Mutating a nanobody against a DUF4375 domain-containing protein

The target is a bacterial DUF4375 domain-containing protein: MQDSKIDLSELAYLTELFDLFNSGRHLNRSSDATLWHELEQNSAQYQCLFSNLGFELCIDGRGFAWFHDEEGSQNVNKQSRQLALLLMVIFDYQADCGRSFGQFYQWTIGSALLEGVYERHQGLLDAEELDQGALIKILENAVRKGFAIQENDHWRLLPSVYRYLDHFEAITEQASNSGVATYEGDESC

The starting nanobody, numbered sequentially along its chain, is: QVQLQESGGGLVQAGGSLRLSCTTSGRLWSNAVVSWFRQAPGEEREFVGAIILELEFTYYADSVKGRFTISRDNAKNTFYLQMNSLKTEDTAVYYCAAAQSFKAVAFSDYDYWGQGTQVTVSS

Predicted structure:
């Protein structure tokens, strides 16, 4: 925790940033450049202020920010797990179809893609008790939390999904380095 | 600053079960990863399994998948490694480790380590 001189008159968007972060949302530069610029210009003051209120503001250099959650209820952890699982199966599906992870911002996630994801990963999703309707609800929650935006009848992912993709990369690399099993499902693409 | 201490090691016959404990002190962030590693004499340290705290995702080395299970107590300061259907090749010193970063790939990414507990599986 860094001691900073706080000048409240310089924090023009304090209420909006706090309301956003306290609701569990991620701020993304790509979706709210004005709020991002304000945070970037005053990040030390915001971090100091929020930390003294018991909130740890995390800012990632890839252009997203959120309040670090130290303790979640069982239901909150379940929601986070369901979102992470959906992201995993979407990315695996797109990789099996030869699409580059570096271009995930360009993916149009609509009903056809979700149906393909469900069919490809039905065993895993059934074990988690997630039917096709549940995938849509998870995406609606992802929009609310700032992991995606909804454009008409489809969704696009935001950089904040890197919170979960970093874990998936670690899982894959530890499996690769230690000679552990690869993910065993349908071979595809 | 996080401190880890393993316990529960010992001698067990092949086919048996053993539960290791890893007690943590200090604060772990929600994105933390807690992992078990093991090292047999003359061998390199080997990943066993991990839990991602925020997601409650567990994942395991292929050699232990289906036999070992990681869980956490309700007080959130103890992690367990339940080891079932033990084999003689499971004999090793078992280490608990924690990383407070989004990427915990190599054992060098883990910032905190316990002192280890010996597990010996006899035939």
């Amino acid at each position: 925790m860094q001691d900073s001189k706080i000048d409240l008159s310089e924090l023009a968007y304090l209420t909006e940033l706090f309301d956003l972060f306290n609701s569990g949302r991620h701020l993304n530069r790509s979706s709210d450049a004005t709020l991002w610029h304000e945070l970037e210009q005053n990040s030390a003051q915001y971090q100091c202020l929020f930390s003294n209120l018991g909130f740890e503001l995390c800012i990632d250099g890839r252009g997203f920010a959120w309040f670090h959650d130290e303790e979640g209820s069982q239901n909150v952890n379940k929601q986070s797990r369901q979102l992470a699982l959906l992201l995993m199966v979407i990315f695996d599906y797109q990789a099996d179809c030869g699409r580059s992870f570096g271009q995930f911002y360009q993916w149009t996630i609509g009903s056809a893609l979700l149906e393909g994801v469900y069919e490809r990963h039905q065993g895993l999703l059934d074990a988690e008790e997630l039917d096709q309707g549940a995938l849509i609800k998870i995406l609606e929650n992802a929009v609310r939390k700032g992991f995606a935006i909804q454009e008409n009848d489809h969704w696009r992912l935001l950089p904040s999904v890197y919170r979960y993709l970093d874990h998936f990369e670690a899982i894959t690399e530890q499996a690769s380095n230690s000679g552990v099993a690869t993910y065993e499902g349908d071979e595809s693409c | 600053q996080v401190q880890l201490q393993e316990s529960g090691g010992g001698l067990v016959q092949a086919g048996g079960s053993l539960r290791l404990s890893c007690t943590t002190s200090g604060r772990l962030w929600s994105n933390a990863v807690v992992s078990w590693f093991r090292q047999a004499p003359g061998e390199e340290r080997e990943f066993v399994g991990a839990i991602i705290l925020e997601l409650e995702f567990t994942y395991y080395a292929d050699s232990v998948k289906g036999r070992f299970t990681i869980s956490r107590d309700n007080a959130k300061n103890t992690f367990y490694l339940q080891m079932n259907s033990l084999k003689t090749e499971d004999t090793a010193v078992y280490y608990c480790a924690a990383a407070q970063s989004f990427k915990a790939v190599a054992f060098s990414d883990y910032d905190y380590w316990g002192q280890g507990t010996q597990v010996t599986v006899s035939s």

All structures and binding changes here come from a structure prediction model and its assessment of each variant's interface, not from measurement.

What does Tyr110→Gln do in the nanobody's CDR3 loop? Predicted binding is essentially unchanged, and the starting design is kept. The tyrosine only grazes the target's Gln174, and the glutamine has no lasting contact, so the ring seems to contribute little.

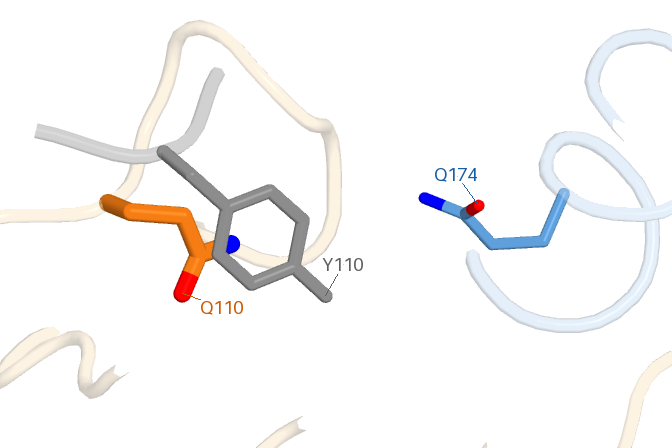
Tyr110→Gln near the target's Gln174, with the old side chain in gray, the new one in orange and the target in blue. Each close-up shows one of several predicted models, with close polar atoms joined by dashes; the description keeps to bonds found in a majority of the models.

What about Phe57→Gln in CDR2? This design is expected to be a weaker binder and is dropped. Phe57 rests against the target's Arg81, Ala84, Leu85 and Met88, a largely hydrophobic patch. With glutamine, the model cannot place the nanobody reliably, plausibly because a polar amide is a poor partner for that surface.

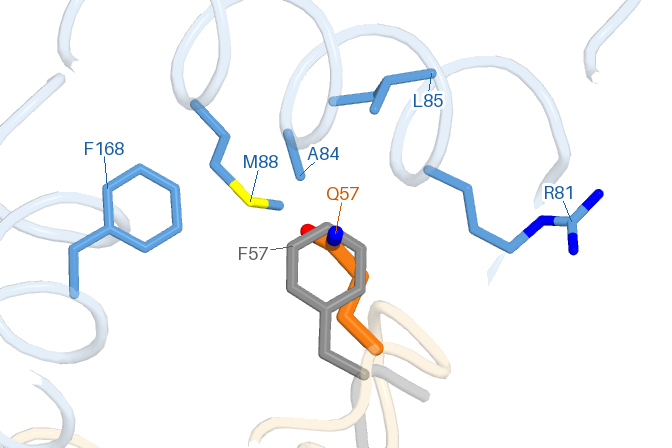
Phe57→Gln with the target's Arg81, Ala84, Leu85, Met88 and Phe168.

How does Phe57→Leu fare at the same spot? Predicted binding is again reduced, so phenylalanine stays. Leucine is hydrophobic, yet it gives no dependable complex either. Covering the target's patch from Arg81 to Met88 may take the reach and flat face of a ring.

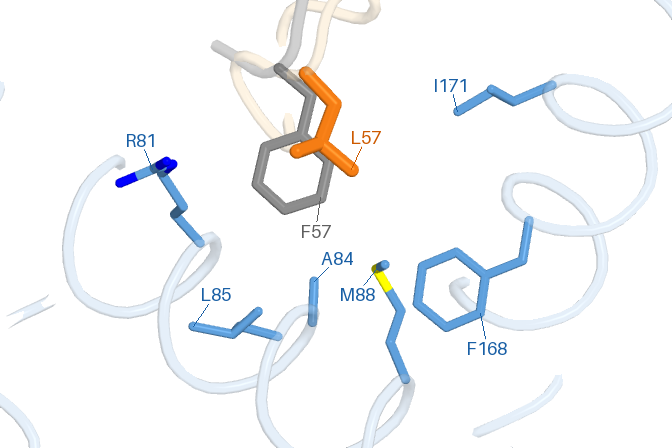
Phe57→Leu with the target's Arg81, Ala84, Leu85, Met88, Phe168 and Ile171.

What happens with Arg27→Tyr + Ser101→Thr + Phe102→Met? The predicted effect is strongly positive, and this becomes the best design so far. In CDR1, Arg27 has a salt bridge to the target's Glu70, which Tyr27 merely brushes. In CDR3, Thr101 lightly touches the target's His167, whereas serine has no regular partner.

Phe102 lies against the target's Trp66 and Asp166, with a hydrogen bond from its backbone to His167. Met102 keeps Trp66 and that bond, trades Asp166 for Arg163, and adds a backbone-to-backbone hydrogen bond with His167. The nanobody shifts, and its Lys103 leaves the target's Asp166. Flexible methionine may let the loop settle better, but the three mutations arrive together and none can take the credit alone.

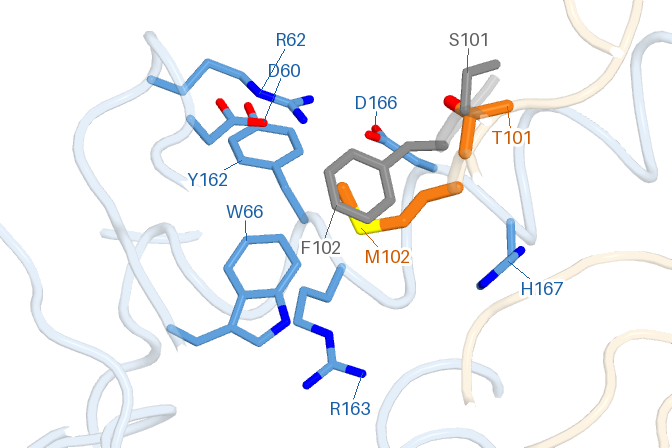
Ser101→Thr + Phe102→Met with target residues including Trp66, Arg163, Asp166 and His167.

On this new background, what does Phe57→Tyr do? Predicted binding is sharply reduced, and the mutation is discarded. Phe57 here contacts the target's Arg81, Ala84, Leu85, Met88 and Phe168, while the tyrosine design has no clear binding position. The only addition is a hydroxyl, which may lack either room or a hydrogen-bond partner in that patch.

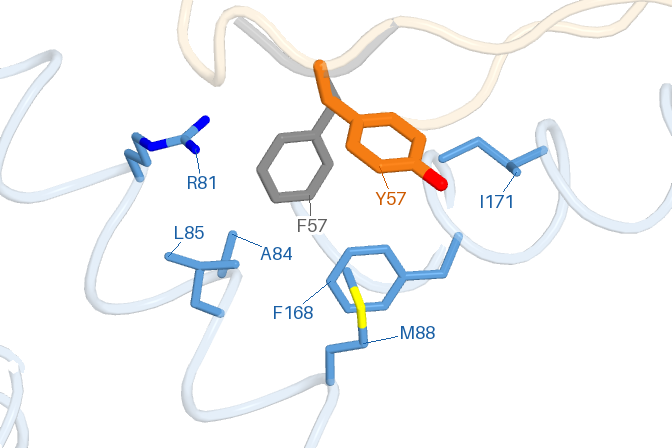
Phe57→Tyr laid onto the earlier pose, with target residues including Arg81, Ala84, Leu85 and Met88.

Does Ile52→Leu in CDR2 make a difference? The design is expected to be a much weaker binder, so isoleucine stays. Ile52 sits against the target's His167 and Ile171, and the leucine complex is too uncertain to read. Since the two side chains are isomers, the fit against this helix probably depends on where the chain branches.

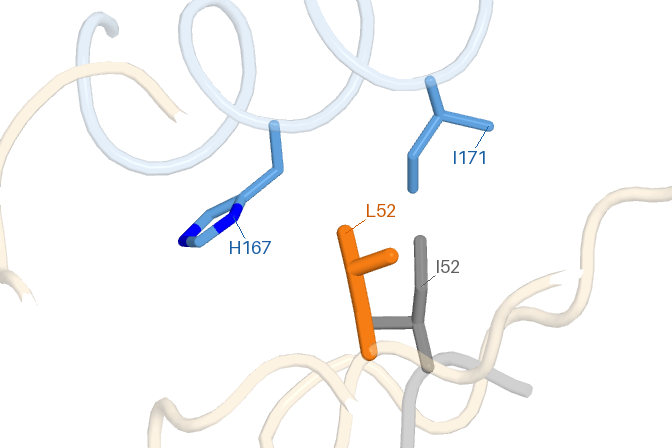
Ile52→Leu beside the target's His167 and Ile171.

What about nearby Glu54→Asp? The predicted effect is strongly negative, and glutamate is retained. Glu54 leans on the target's Ser80 and forms a salt bridge with Arg163. Aspartate has the same charge but is one carbon shorter, so it may fail to reach the arginine, though there is no trustworthy structure to confirm that.

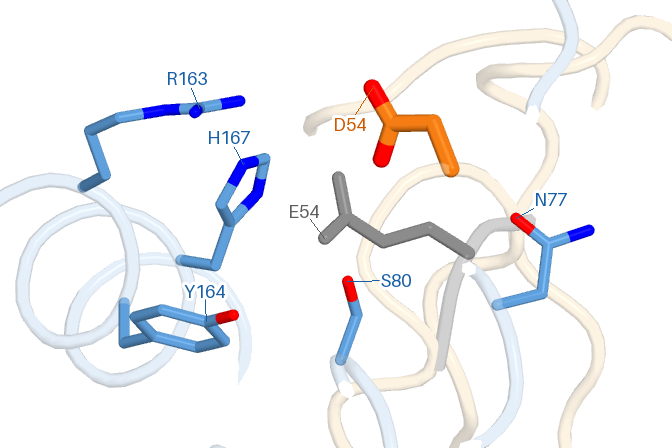
Glu54→Asp with the target's Asn77, Ser80, Arg163, Tyr164 and His167.

How does Glu54→Tyr + Phe57→Trp + Val105→Asp compare? Predicted binding falls steeply, and none of these is kept. The mutations remove the charge that pairs with the target's Arg163 and enlarge the ring at its hydrophobic patch. They also put an acid where Val105 meets the target's Ala170 and Glu173, inviting repulsion. Any of these could be responsible, and the model offers no settled complex to tell them apart.

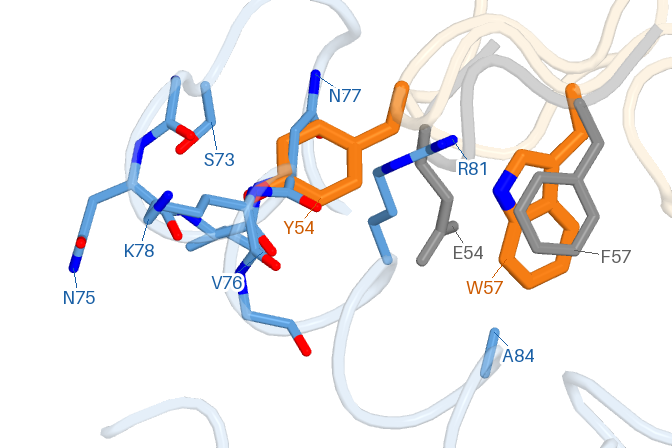
Glu54→Tyr + Phe57→Trp laid onto the earlier pose, with target residues including Gln74, Asn77, Arg81 and Ala84.

What does Phe107→Glu do in CDR3? Predicted binding is improved, making this the best design so far. Neither side chain holds a consistent contact with the target, so direct contacts do not explain the gain. Elsewhere in the loop, Met102 now presses against the target's His167 and Lys103 returns to Asp166, which suggests an indirect effect on how CDR3 sits.

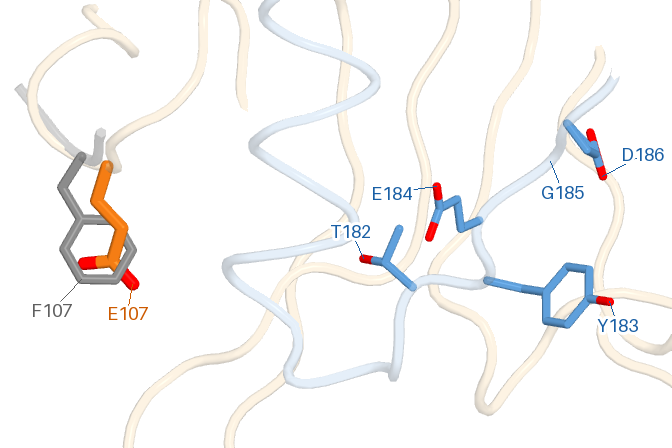
Phe107→Glu with the target's stretch from Thr182 to Asp186.

With Glu107 in place, how does Phe57→Tyr behave? Once more the design is expected to be a far weaker binder and is set aside. Phenylalanine's contacts with the target's Arg81, Ala84, Leu85 and Met88 give way to an uncertain placement. Seeing this on two backgrounds strengthens the case that the hydroxyl suits the site poorly.

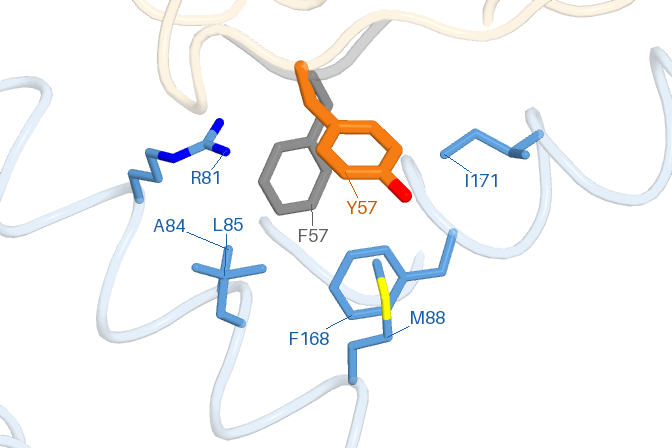
Phe57→Tyr laid onto the pose of the Glu107 design, with target residues including Ala84, Leu85, Met88 and Phe168.

What comes of Tyr27→Ala + Tyr59→Val + Met102→Gly? The predicted effect is large and negative, so the best design so far stands. Before the change, Tyr27 touches the target's Glu70, Tyr59 covers its Ile171 and Gln174, and Met102 lies among its Trp66, Arg163, Asp166 and His167. Afterwards no convincing complex emerges. Every replacement is smaller, so lost packing is a likely cause, though it cannot be pinned on one position.

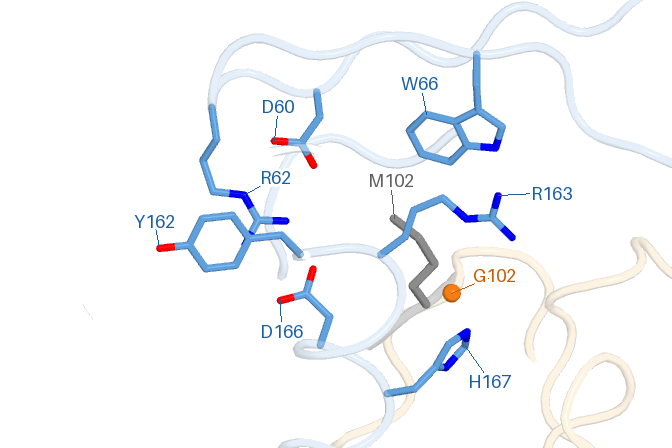
Met102→Gly with target residues including Trp66, Arg163, Asp166 and His167.

And Met102→Ile on its own? Predicted binding is greatly reduced, and the mutation is not carried forward. Methionine fits between the target's Trp66 and the helix bearing Arg163 and Asp166, while its backbone bonds to His167. Isoleucine leaves the nanobody's position in doubt. It branches right beside the backbone, which may crowd that close approach.

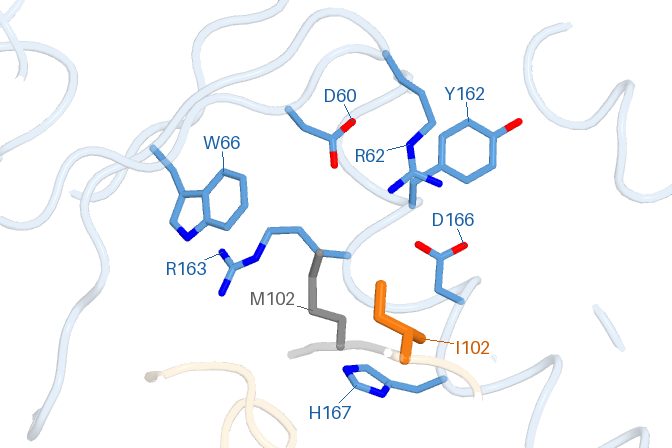
Met102→Ile with target residues including Trp66, Arg163, Asp166 and His167.

Over in CDR1, what does Trp29→Arg do? This is expected to be a much weaker binder and is dropped. Trp29 rests on the target's loop residues Glu56 and His68. Arginine could in principle pair with that glutamate, but the model finds no reliable arrangement, hinting that a broad ring is more useful here than a complementary charge.

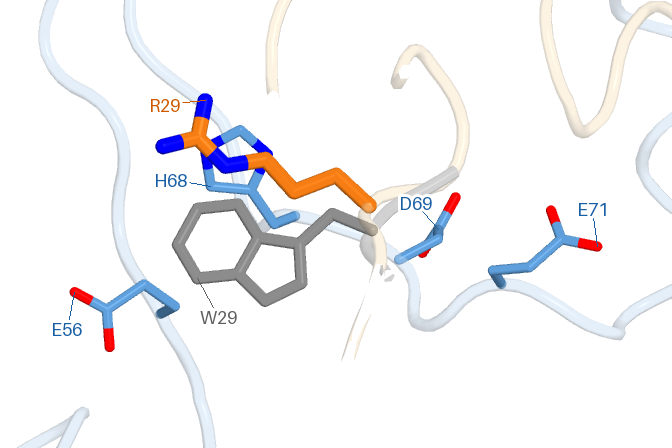
Trp29→Arg laid onto the earlier pose, with the target's Glu56, His68, Asp69 and Glu71.

What about Trp29→Tyr + Met102→Gln? The predicted effect is positive, and both mutations join the best design so far. Tyr29 keeps a ring on the target's His68 but lets go of its Glu56. Gln102 stays against the target's Arg163, Asp166 and His167, giving up Trp66 and the backbone bonds to His167 while gaining a hydrogen bond to Asp166.

Next door, the nanobody's Lys103 switches its salt bridge from the target's Glu169 to Asp60, which also brings it near the like-charged Arg62. Glutamine resembles methionine in length and flexibility, and its polar tip plausibly suits these charged surroundings, although neither mutation is tested alone.

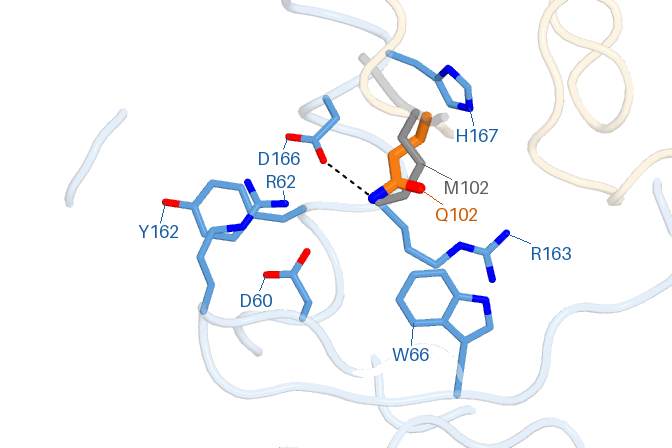
Met102→Gln with target residues including Asp60, Trp66, Arg163, Asp166 and His167.

How does Ser30→Tyr + Asn31→Thr + Gln102→Tyr turn out? Predicted binding drops markedly, so the set is discarded. Ser30's backbone hydrogen bond with the target's Asp69 is replaced by Tyr30 lying against the target's Glu56 and His68, while position 31 stays marginal. Tyr102 trades the bond to the target's Asp166 for one to Asp60, touches Trp66 and bonds to His167 through its backbone.

The whole nanobody moves. Its Glu54 picks up the target's His68 and Asp69, but Tyr27 and Leu28 lose their hydrogen bonds to the backbone of the target's Glu70 and Glu71. The added bulk may push CDR1 out of register with that loop, a cost the new contacts apparently do not repay.

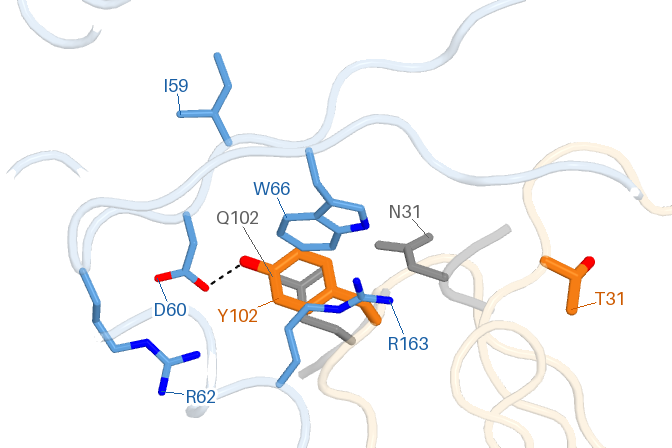
Asn31→Thr + Gln102→Tyr, with the old binder laid onto the new pose, near the target's Ile59, Asp60, Arg62, Trp66 and Arg163.

What does Leu55→Phe + Ala106→Glu change? Predicted binding stays about level, and the pair is not adopted. Like leucine, Phe55 contacts the target's Ser80, Ala84, Tyr164 and His167 and bonds to Arg81 through its backbone. Glu106 loses alanine's faint touch on the target's Gln174, and Gln102 gains a backbone bond with its His167. Both mutated positions appear to have some latitude.

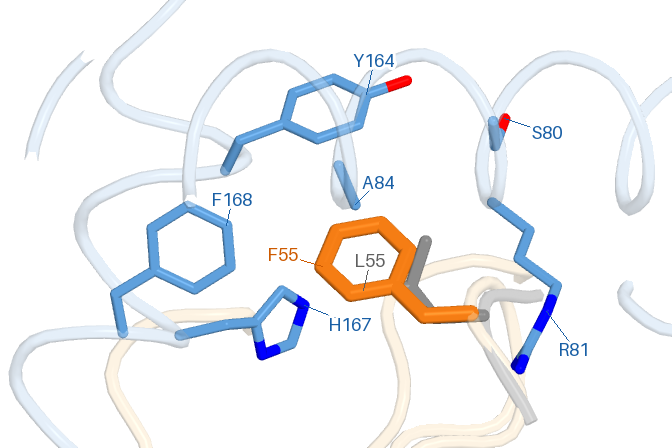
Leu55→Phe with the target's Ser80, Arg81, Ala84, Tyr164, His167 and Phe168.

What happens with Tyr29→Ile? The design is expected to be a far weaker binder, so tyrosine stays. Tyr29 lies against the target's His68, whereas isoleucine yields no well-defined complex. With tryptophan and tyrosine accommodated and arginine and isoleucine disfavored, this position seems to call for an aromatic ring.

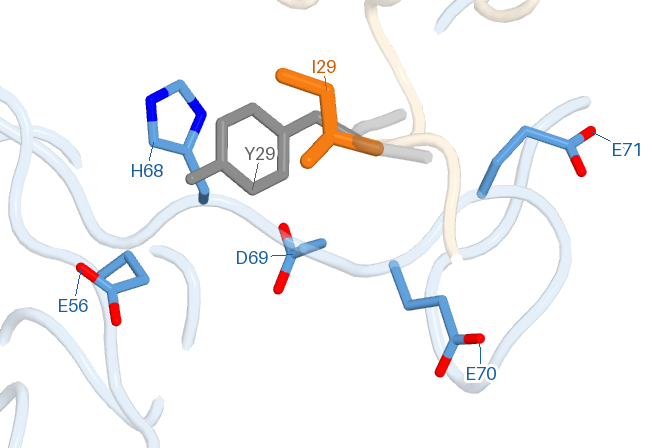
Tyr29→Ile laid onto the earlier pose, with the target's Glu56, His68, Asp69, Glu70 and Glu71.

What does Val33→Tyr do in CDR1? Predicted binding is improved, and the mutation is kept. Valine only just reaches the target's His167, while tyrosine hydrogen-bonds to it and rests against both it and Ala170, probably filling unused space. CDR2 adjusts too. Its Glu54 bonds to the target's His167, and its Glu56 gains a hydrogen bond to the target's Asn77 and a salt bridge with Arg81. In exchange, Leu55 loses its backbone bond to that arginine, and Phe57 leaves the target's Arg81 and Ala84.

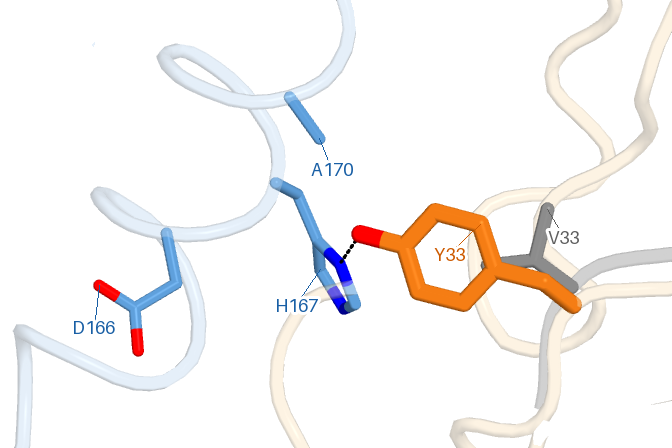
Val33→Tyr with the target's Asp166, His167 and Ala170.

That design is the best overall, carrying Arg27→Tyr + Trp29→Tyr + Val33→Tyr + Ser101→Thr + Phe102→Gln + Phe107→Glu. Its interface is modelled with confidence, and it is expected to be a much stronger binder than the starting nanobody.

Its sequence is: QVQLQESGGGLVQAGGSLRLSCTTSGYLYSNAYVSWFRQAPGEEREFVGAIILELEFTYYADSVKGRFTISRDNAKNTFYLQMNSLKTEDTAVYYCAAAQTQKAVAESDYDYWGQGTQVTVSS

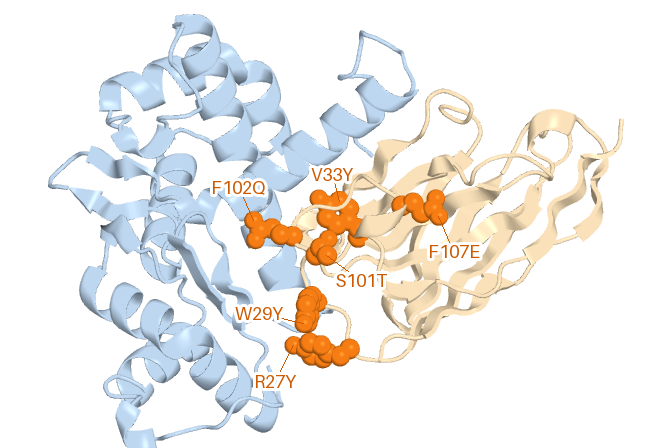
The final complex, with the target in pale blue, the nanobody in pale orange and side chains that differ from the start as orange spheres.

The predictions favor a binder that fits closely along the target's helix from Arg163 to Gln174. On the nanobody, that means a tyrosine at 33 to reach the target's His167, isoleucine at 52 against His167 and Ile171, and the full length of glutamate at 54 for Arg163. Position 102 does best with a slender, flexible side chain such as glutamine or methionine. The nanobody's Tyr59 and Val105 cover more of the helix, and its Lys103 pairs with the target's Glu169 and Glu173, though none of these is varied alone.

Away from that helix, the predictions favor an aromatic residue at nanobody position 29 against the target's His68, with CDR1 hydrogen-bonded to the target's backbone from Asp69 to Glu71. Nanobody position 57 prefers phenylalanine to every alternative tried, even though its partner in the final complex is the target's Ile171 rather than the patch around Ala84. Positions 55, 106 and 110 look more forgiving, and glutamate at 107 is favored without any direct contact.

The changes to avoid, by these predictions, are polar groups at 57, loss of the ring at 29, and shrinking or enlarging several contact residues at once. Conservative swaps deserve equal care: at the core of this interface, a moved branch, a missing carbon or an added hydroxyl is enough to reduce predicted binding sharply.